# Substitutions in a nanobody against an AbiEii/AbiGii family toxin

The nanobody (VHH) covered a largely helical surface, with aromatic, aliphatic and polar side chains, on a nucleotidyl transferase AbiEii/AbiGii toxin family protein from Xanthomonadaceae. All structures and effects on binding were computed, not measured.

Target sequence: MLALTPEQHALLKLPDPFGFLPKLAAEIRRDLPREVSHLNDQQLLAEVQRSYDHAAFELKLTRLPTLVKWVKFDVVSGGKLRQEPAVDLAIRNAPNPNLAAEDMLASAIAQSYWED

Starting nanobody: QVQLVETGGGLVQPGGSLRLSCTASGYAIDDYNENWVRQAPGKGLEWLSGIKGGTDRTYYVDSVKGRFTISRDNAKNTLYLQMNSLQPDDTAVYFCARSNKLGGILFLVYWGQGTQVTVSS

Co-folded model of the target and the binder:
């Protein structure tokens, strides 16, 4: 897997991941403590890093709000969202990967109305 | 390859009825939860209805309860949405979609290309 260099991040106008990802991990711990209670802070940061790298590098998501939302859902899913081949195929091959990801995440919220 | 194709859209007058079909290929439609979703012009996606795989249990958003009925014909591998008492606010592109459960969360992963429904006098 190829990670973006610091220069590549600057050219894409994304925040520096070394500073940004610890802040995102802290936000997840603050806002979703039960969902990630099985992870210590080092493990949570590693999972956030893996989710972000896959989203940015493999799925080609380029919008920061989309990346943040995606990482939160993927971390809460225990990494299952990024590991599903059908998800990867649907987003990576979409004409607009950011929009495809947003639509998929929106569907998850809508399905919360289902009884189990 | 998993594929979903919607048909049956069109123009209908207020108060009218329309039945949408969604034919699945590459899997048995009864094996998964199936859904109808719509997108009105300039609006976001709205989930409407679902039917639970392997069962007859159906679910609806409140705004369509009593007017819309989801059903499935396993022999034809086809999902249906019967829409009655249609109003102009029901104008949208309608999609069928299959749910996949990932880490305890249901996501709509496979979508059809959509069919246009227009309710206008």
């Amino acid at each position: 897997m190829l990670a973006l260099t610091p220069e590549q991040h600057a050219l894409l106008k994304l925040p520096d991941p070394f500073g940004f990802l610890p802040k995102l991990a802290a936000e997840i711990r603050r806002d979703l403590p039960r969902e990630v209670s099985h992870l210590n802070d080092q493990q949570l940061l590693a999972e956030v890093q893996r989710s972000y790298d896959h989203a940015a590098f493999e799925l080609k998501l380029t919008r920061l709000p989309t990346l943040v939302k995606w990482v939160k859902f993927d971390v809460v899913s225990g990494g299952k969202l990024r590991q599903e081949p059908a998800v990867d195929l649907a987003i990576r091959n979409a004409p607009n990967p950011n929009l495809a990801a947003e639509d998929m995440l929106a569907s998850a919220i809508a399905q919360s109305y289902w009884e189990d | 390859q998993v594929q979903l194709v919607e048909t049956g859209g069109g123009l209908v007058q207020p108060g009218g009825s329309l039945r949408l079909s969604c034919t699945a290929s590459g899997y048995a439609i009864d094996d998964y939860n199936e859904n109808w979703v719509r997108q009105a012009p300039g609006k976001g996606l709205e989930w409407l209805s679902g039917i639970k795989g392997g069962t007859d249990r159906t679910y609806y958003v409140d705004s369509v309860k009593g007017r819309f009925t989801i059903s499935r014909d396993n022999a034809k591998n086809t999902l249906y949405l019967q829409m009655n008492s249609l109003q102009p606010d029901d104008t949208a592109v309608y999609f069928c979609a299959r749910s996949n459960k990932l880490g305890g969360i249901l996501f709509l992963v496979y979508w059809g290309q959509g069919t246009q429904v227009t309710v206008s006098s």

Residues are numbered sequentially along each chain, not by an antibody scheme. All substitutions were in the binder, and each mutant was built on and compared with the reference, the best design up to that point.

## N35S, N100S and I105L

In CDR1, N35 lay against target W114; in CDR3, N100 grazed target E84 and I105 rested on target S77. With these substitutions, the binder was predicted to hold the target less firmly. No reliable pose emerged, and the three effects could not be separated.

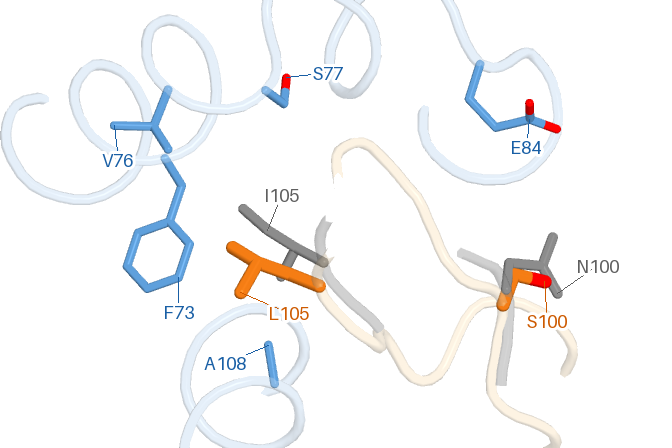
I105L and N100S near target F73, S77 and E84, with old side chains gray, new ones orange and target residues blue. Here and below, any dashes link polar atoms that lie close in one sampled model; the discussion ignores those that don't recur across predictions.

## G103W and L106Q

In CDR3, G103 skirted target S77 and K80, while L106 packed against target Q111 and hydrogen-bonded to it through the backbone. Scoring the pair suggested much poorer predicted binding. The mutant could not be placed with confidence; crowding by tryptophan or loss of leucine's packing may have contributed.

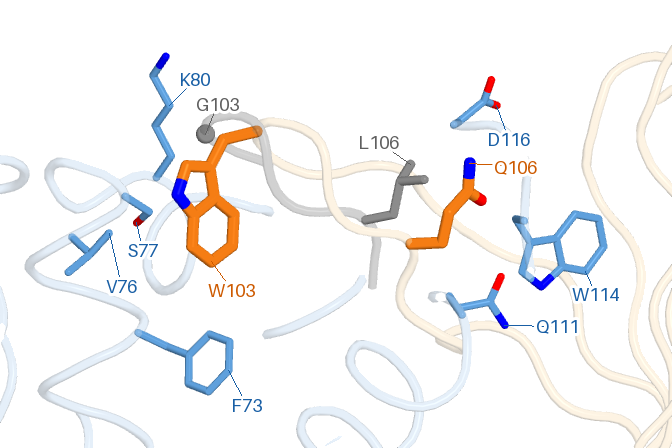
G103W and L106Q with target S77, K80 and Q111.

## G50H and I105V

G50 in CDR2 lightly touched target W114, and I105 met target S77. Relative to the reference, this mutant was expected to bind far worse. Its pose was uncertain, leaving both added bulk at 50 and shorter reach at 105 as possible causes.

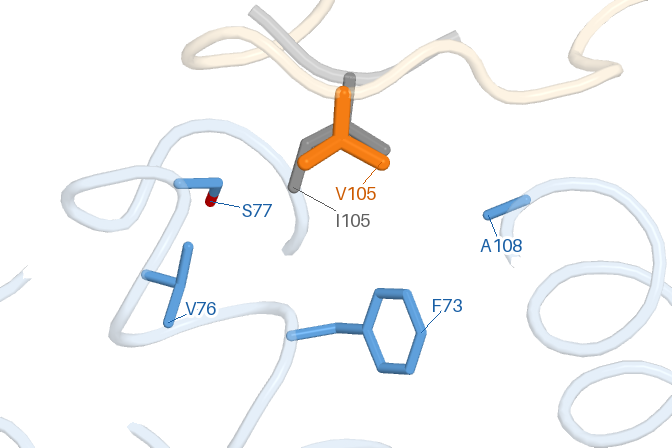
I105V with target F73, V76 and S77.

## F107Y, L108T and V109M

In CDR3, F107 sat among target F73, L81, M104 and A108, L108 made a backbone hydrogen bond to target S107, and V109 covered target A86 and V87. With these substitutions, the modelled hold was far weaker. No dependable pose remained. Burying a tyrosine hydroxyl in a nonpolar pocket may have been costly, although that change was not isolated.

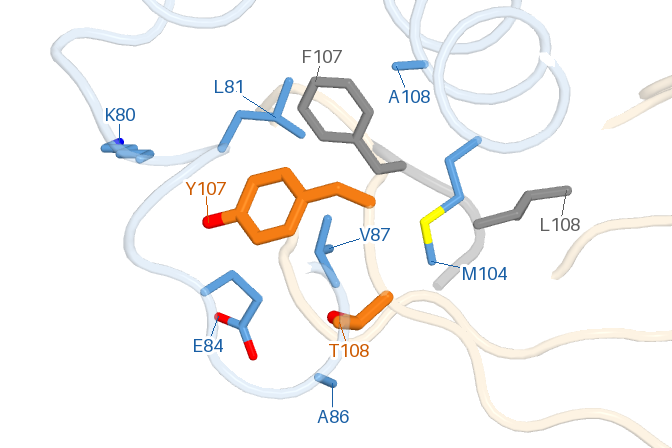
F107Y and L108T with target L81, V87, M104 and A108.

## I105F

The branched side chain of I105 lay against target S77. Scoring I105F suggested poorer binding in the modelled complex. The new contacts were unresolved, but an aromatic ring may have fitted this helix surface less well than isoleucine.

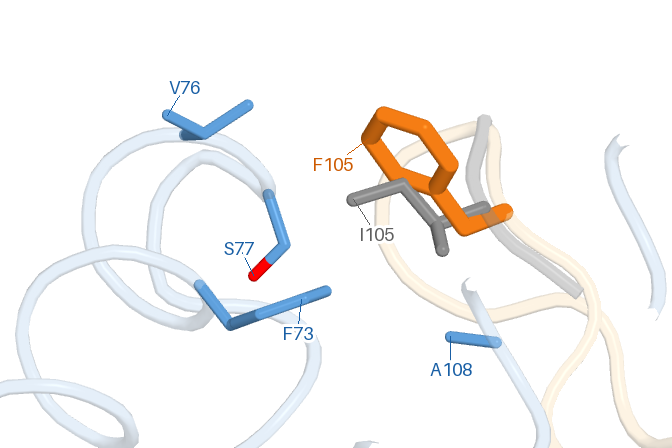
I105F laid onto the reference pose, beside target F73, V76 and S77.

## R57S and Y59R

In CDR2, R57 formed a salt bridge with target E115, and Y59 contacted target W114 and E115. Relative to the reference, this mutant was predicted to bind better, and it became the new reference. S57 only brushed target W114, R59 lay against it, and binder N35 lost contact with it. These contacts did not explain the gain, but the salt bridge appeared dispensable.

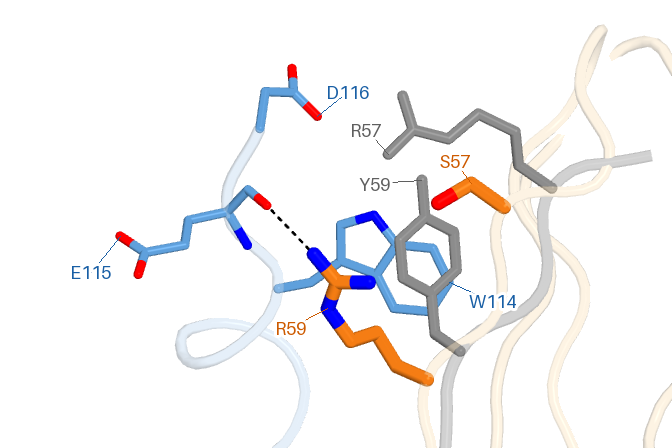
R57S and Y59R with target W114, E115 and D116.

## K52V and T58L

K52 in CDR2 lay against target W114 and formed a salt bridge with target D116, while T58 grazed the same tryptophan. With both replaced, the binder was expected to hold far less firmly. It had no reliable pose. Valine lacks lysine's reach and charge, a plausible cause, though T58L may have contributed.

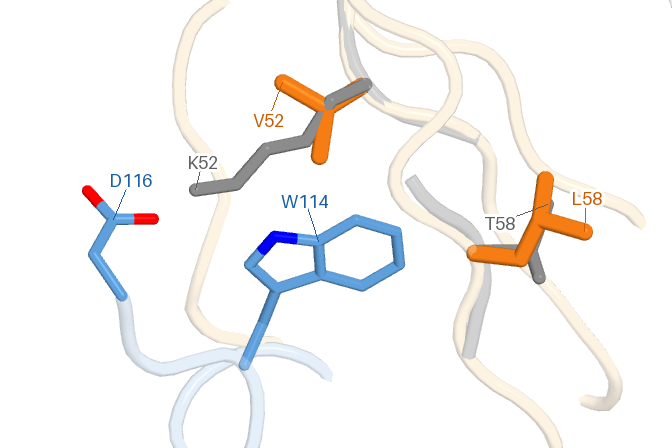
K52V and T58L laid onto the reference pose, beside target W114 and D116.

## E34M

E34 in CDR1 had no consistent contact with the target. Scoring E34M left predicted binding essentially unchanged, and the substitution was not kept. Methionine made no stable contact either, consistent with a position outside the interface.

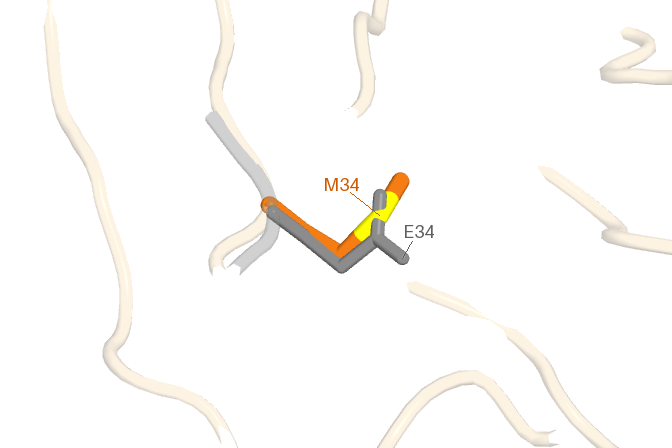
E34M, with no target residue close enough to draw.

## K52T, I105A and F107V

K52 engaged target W114 and D116, I105 lay across target F73, V76 and S77, and F107 occupied the nonpolar pocket. Relative to the reference, this mutant was computed to bind far worse. Its placement was uncertain. All three side chains became smaller, which may have removed packing in both CDR2 and CDR3.

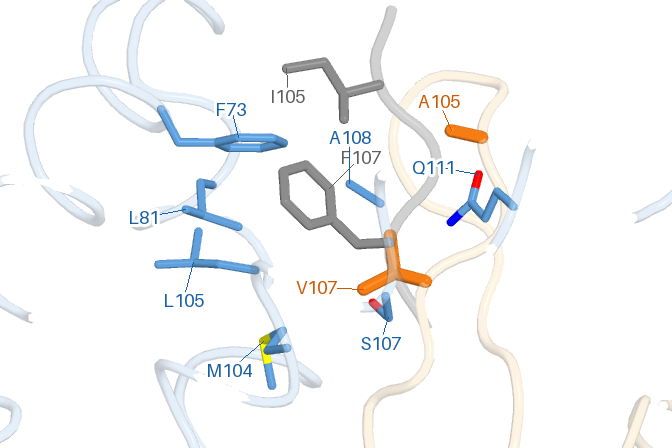
I105A and F107V with target F73, L81, M104 and A108.

## I105L

I105 contacted target F73, V76 and S77. With I105L alone, the predicted hold was much weaker, and no trustworthy pose was found. Leucine matches isoleucine in size but branches farther from the backbone, so shape probably mattered here beyond hydrophobicity.

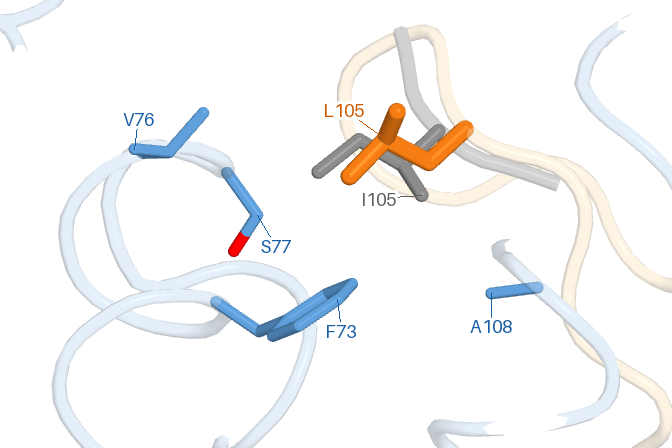
I105L with target F73, V76 and S77.

## A28S, R59Y and L106P

A28 in CDR1 made no lasting target contact, R59 lay on target W114, and L106 met target Q111 through packing and a backbone hydrogen bond. Scoring predicted better binding, and all three substitutions entered the reference.

S28 stayed out of contact, and the restored Y59 rested on target W114. P106 kept both interactions with target Q111, as proline's carbonyl can still accept a hydrogen bond, and also reached target E115. Binder V109 moved from target A86 and V87 to E84, and binder Y110 lost its packing against target A86. Proline may have stiffened CDR3 favorably, but its contribution was not isolated.

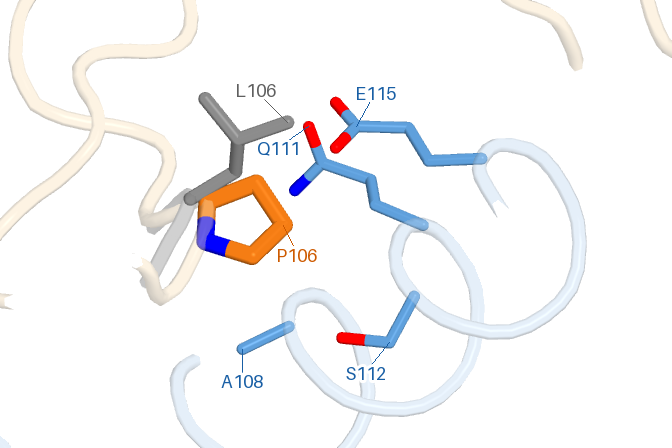
L106P with target Q111, S112 and E115.

## G50F, S57R and Y110D

G50 and S57 made glancing contact with target W114, as Y110 in CDR3 did with target E84 and A86. Relative to the reference, this mutant was predicted to bind far worse.

F50 packed against target Q111 and W114, R57 hydrogen-bonded to that tryptophan's backbone, and D110 had no stable partner. Binder N33 and N35 gained hydrogen bonds to target Q111. However, binder N33 and W47 lost their packing against target W114, and framework L45 left target D103. The ring at 50 may have displaced contacts worth more than those gained.

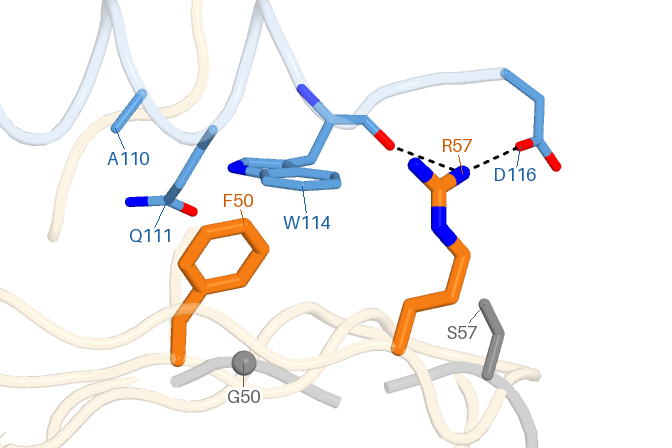
G50F and S57R with target Q111, W114 and D116.

## E34M in the P106 background

E34 still lacked a steady partner on the target. With E34M, the binder was now predicted to hold more firmly, and this mutant became the reference. M34 remained out of contact, but binder P106 gained target S112, and binder F107 exchanged target F73 for W70 and V87. Given its earlier neutral result, methionine probably acted indirectly, in a way that depended on the intervening substitutions.

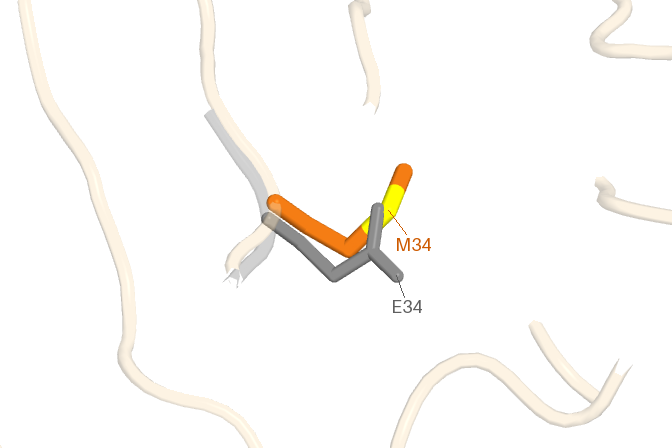
E34M, with no target residue within drawing range.

## L102I, G103A and F107R

In CDR3, L102 contacted target L81 and E84, G103 skirted target V76, S77 and K80, and F107 nestled among target W70, L81, V87, M104, L105 and A108. Scoring the substitutions gave much poorer computed binding. No reliable pose resulted; a charge in the nonpolar pocket was a likely, though unproven, cause.

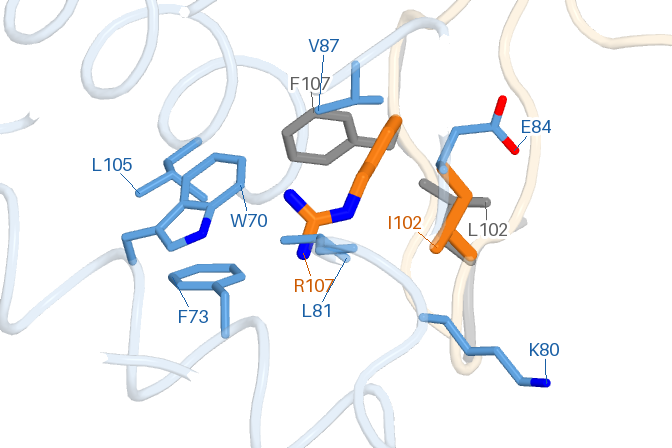
L102I and F107R laid onto the reference pose, beside target W70, L81, E84 and V87.

## G103E

G103 lightly touched target V76, S77 and K80. Relative to the reference, G103E was expected to bind far worse. The mutant could not be positioned reliably, despite a potential charge partner in target K80. The loop may have needed glycine's small size or backbone freedom.

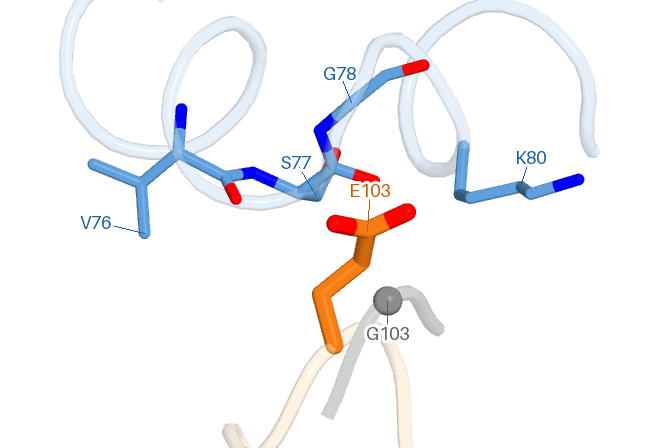
G103E laid onto the reference pose, beside target V76, S77 and K80.

## P106K

P106 lay against target Q111, S112 and E115, with a backbone hydrogen bond to the glutamine. With P106K, the computed hold was weaker. Lysine retained only the interactions with target Q111. Target E115 also lost its hydrogen bond to binder N33 and its salt bridge to binder K101, suggesting that proline had helped to organize neighboring contacts.

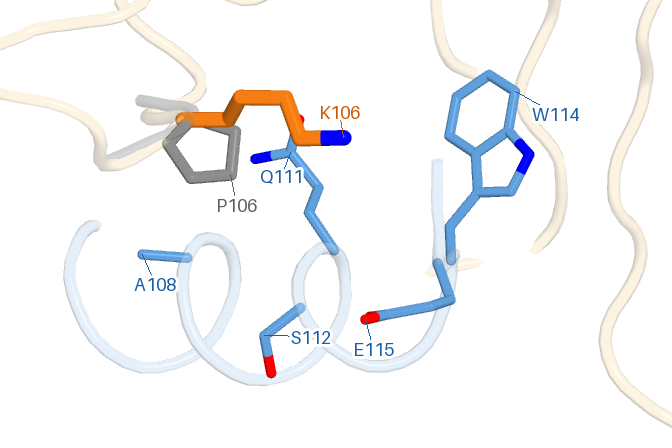
P106K with target Q111, S112 and E115.

## L102H, I105F and F107S

L102 met target L81 and E84, I105 met target F73 and S77, and F107 filled the pocket. Scoring this combination predicted much poorer binding. Its pose was unresolved. I105F had already been unfavorable alone, and the polar replacements probably removed further hydrophobic packing.

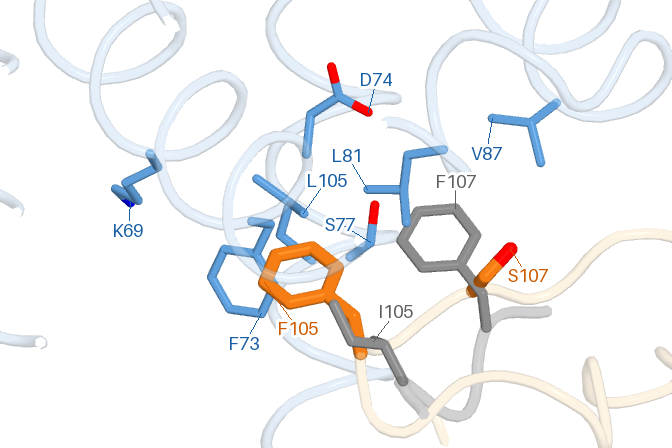
I105F and F107S laid onto the reference pose, beside target F73, S77, L81 and V87.

## A28S, E34M, R57S and L106P together

The best design carried these four substitutions. It was predicted to bind far better than the starting nanobody, although confidence in its modelled interface was moderate.

Final sequence: QVQLVETGGGLVQPGGSLRLSCTASGYSIDDYNMNWVRQAPGKGLEWLSGIKGGTDSTYYVDSVKGRFTISRDNAKNTLYLQMNSLQPDDTAVYFCARSNKLGGIPFLVYWGQGTQVTVSS

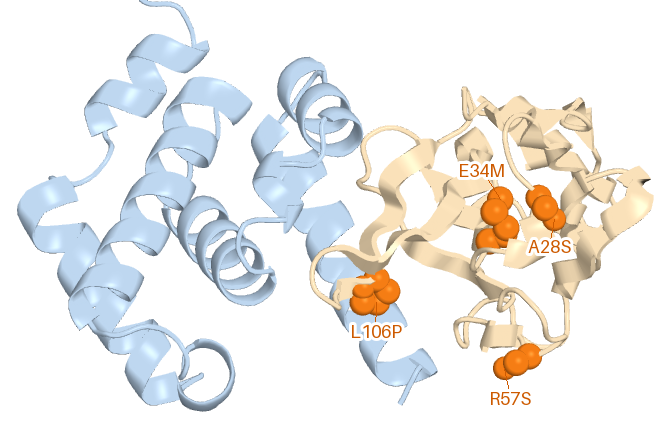
The final complex, with the target pale blue, the binder pale orange and side chains differing from the start as orange spheres.

## What the predictions favored

In CDR3, the predictions favored phenylalanine at 107 for the nonpolar pocket around target L81 and M104, although F107 was only ever changed alongside other residues. Single substitutions supported isoleucine at 105 against target F73 and S77, glycine at 103, and proline over lysine at 106 beside target Q111. Binder N33, W47, K52 and Y59 surrounded target W114, while binder S99 and K101 supplied polar partners for target Q111 and E115. Methionine at 34 was predicted to help only in the later background.

The predictions disfavored leucine or phenylalanine at 105 and glutamate at 103, along with combinations that enlarged G50, shortened K52, or made position 107 smaller, polar or charged. Overall, they favored preserving CDR3's close fit and the packing around target W114 over adding bulk or charge.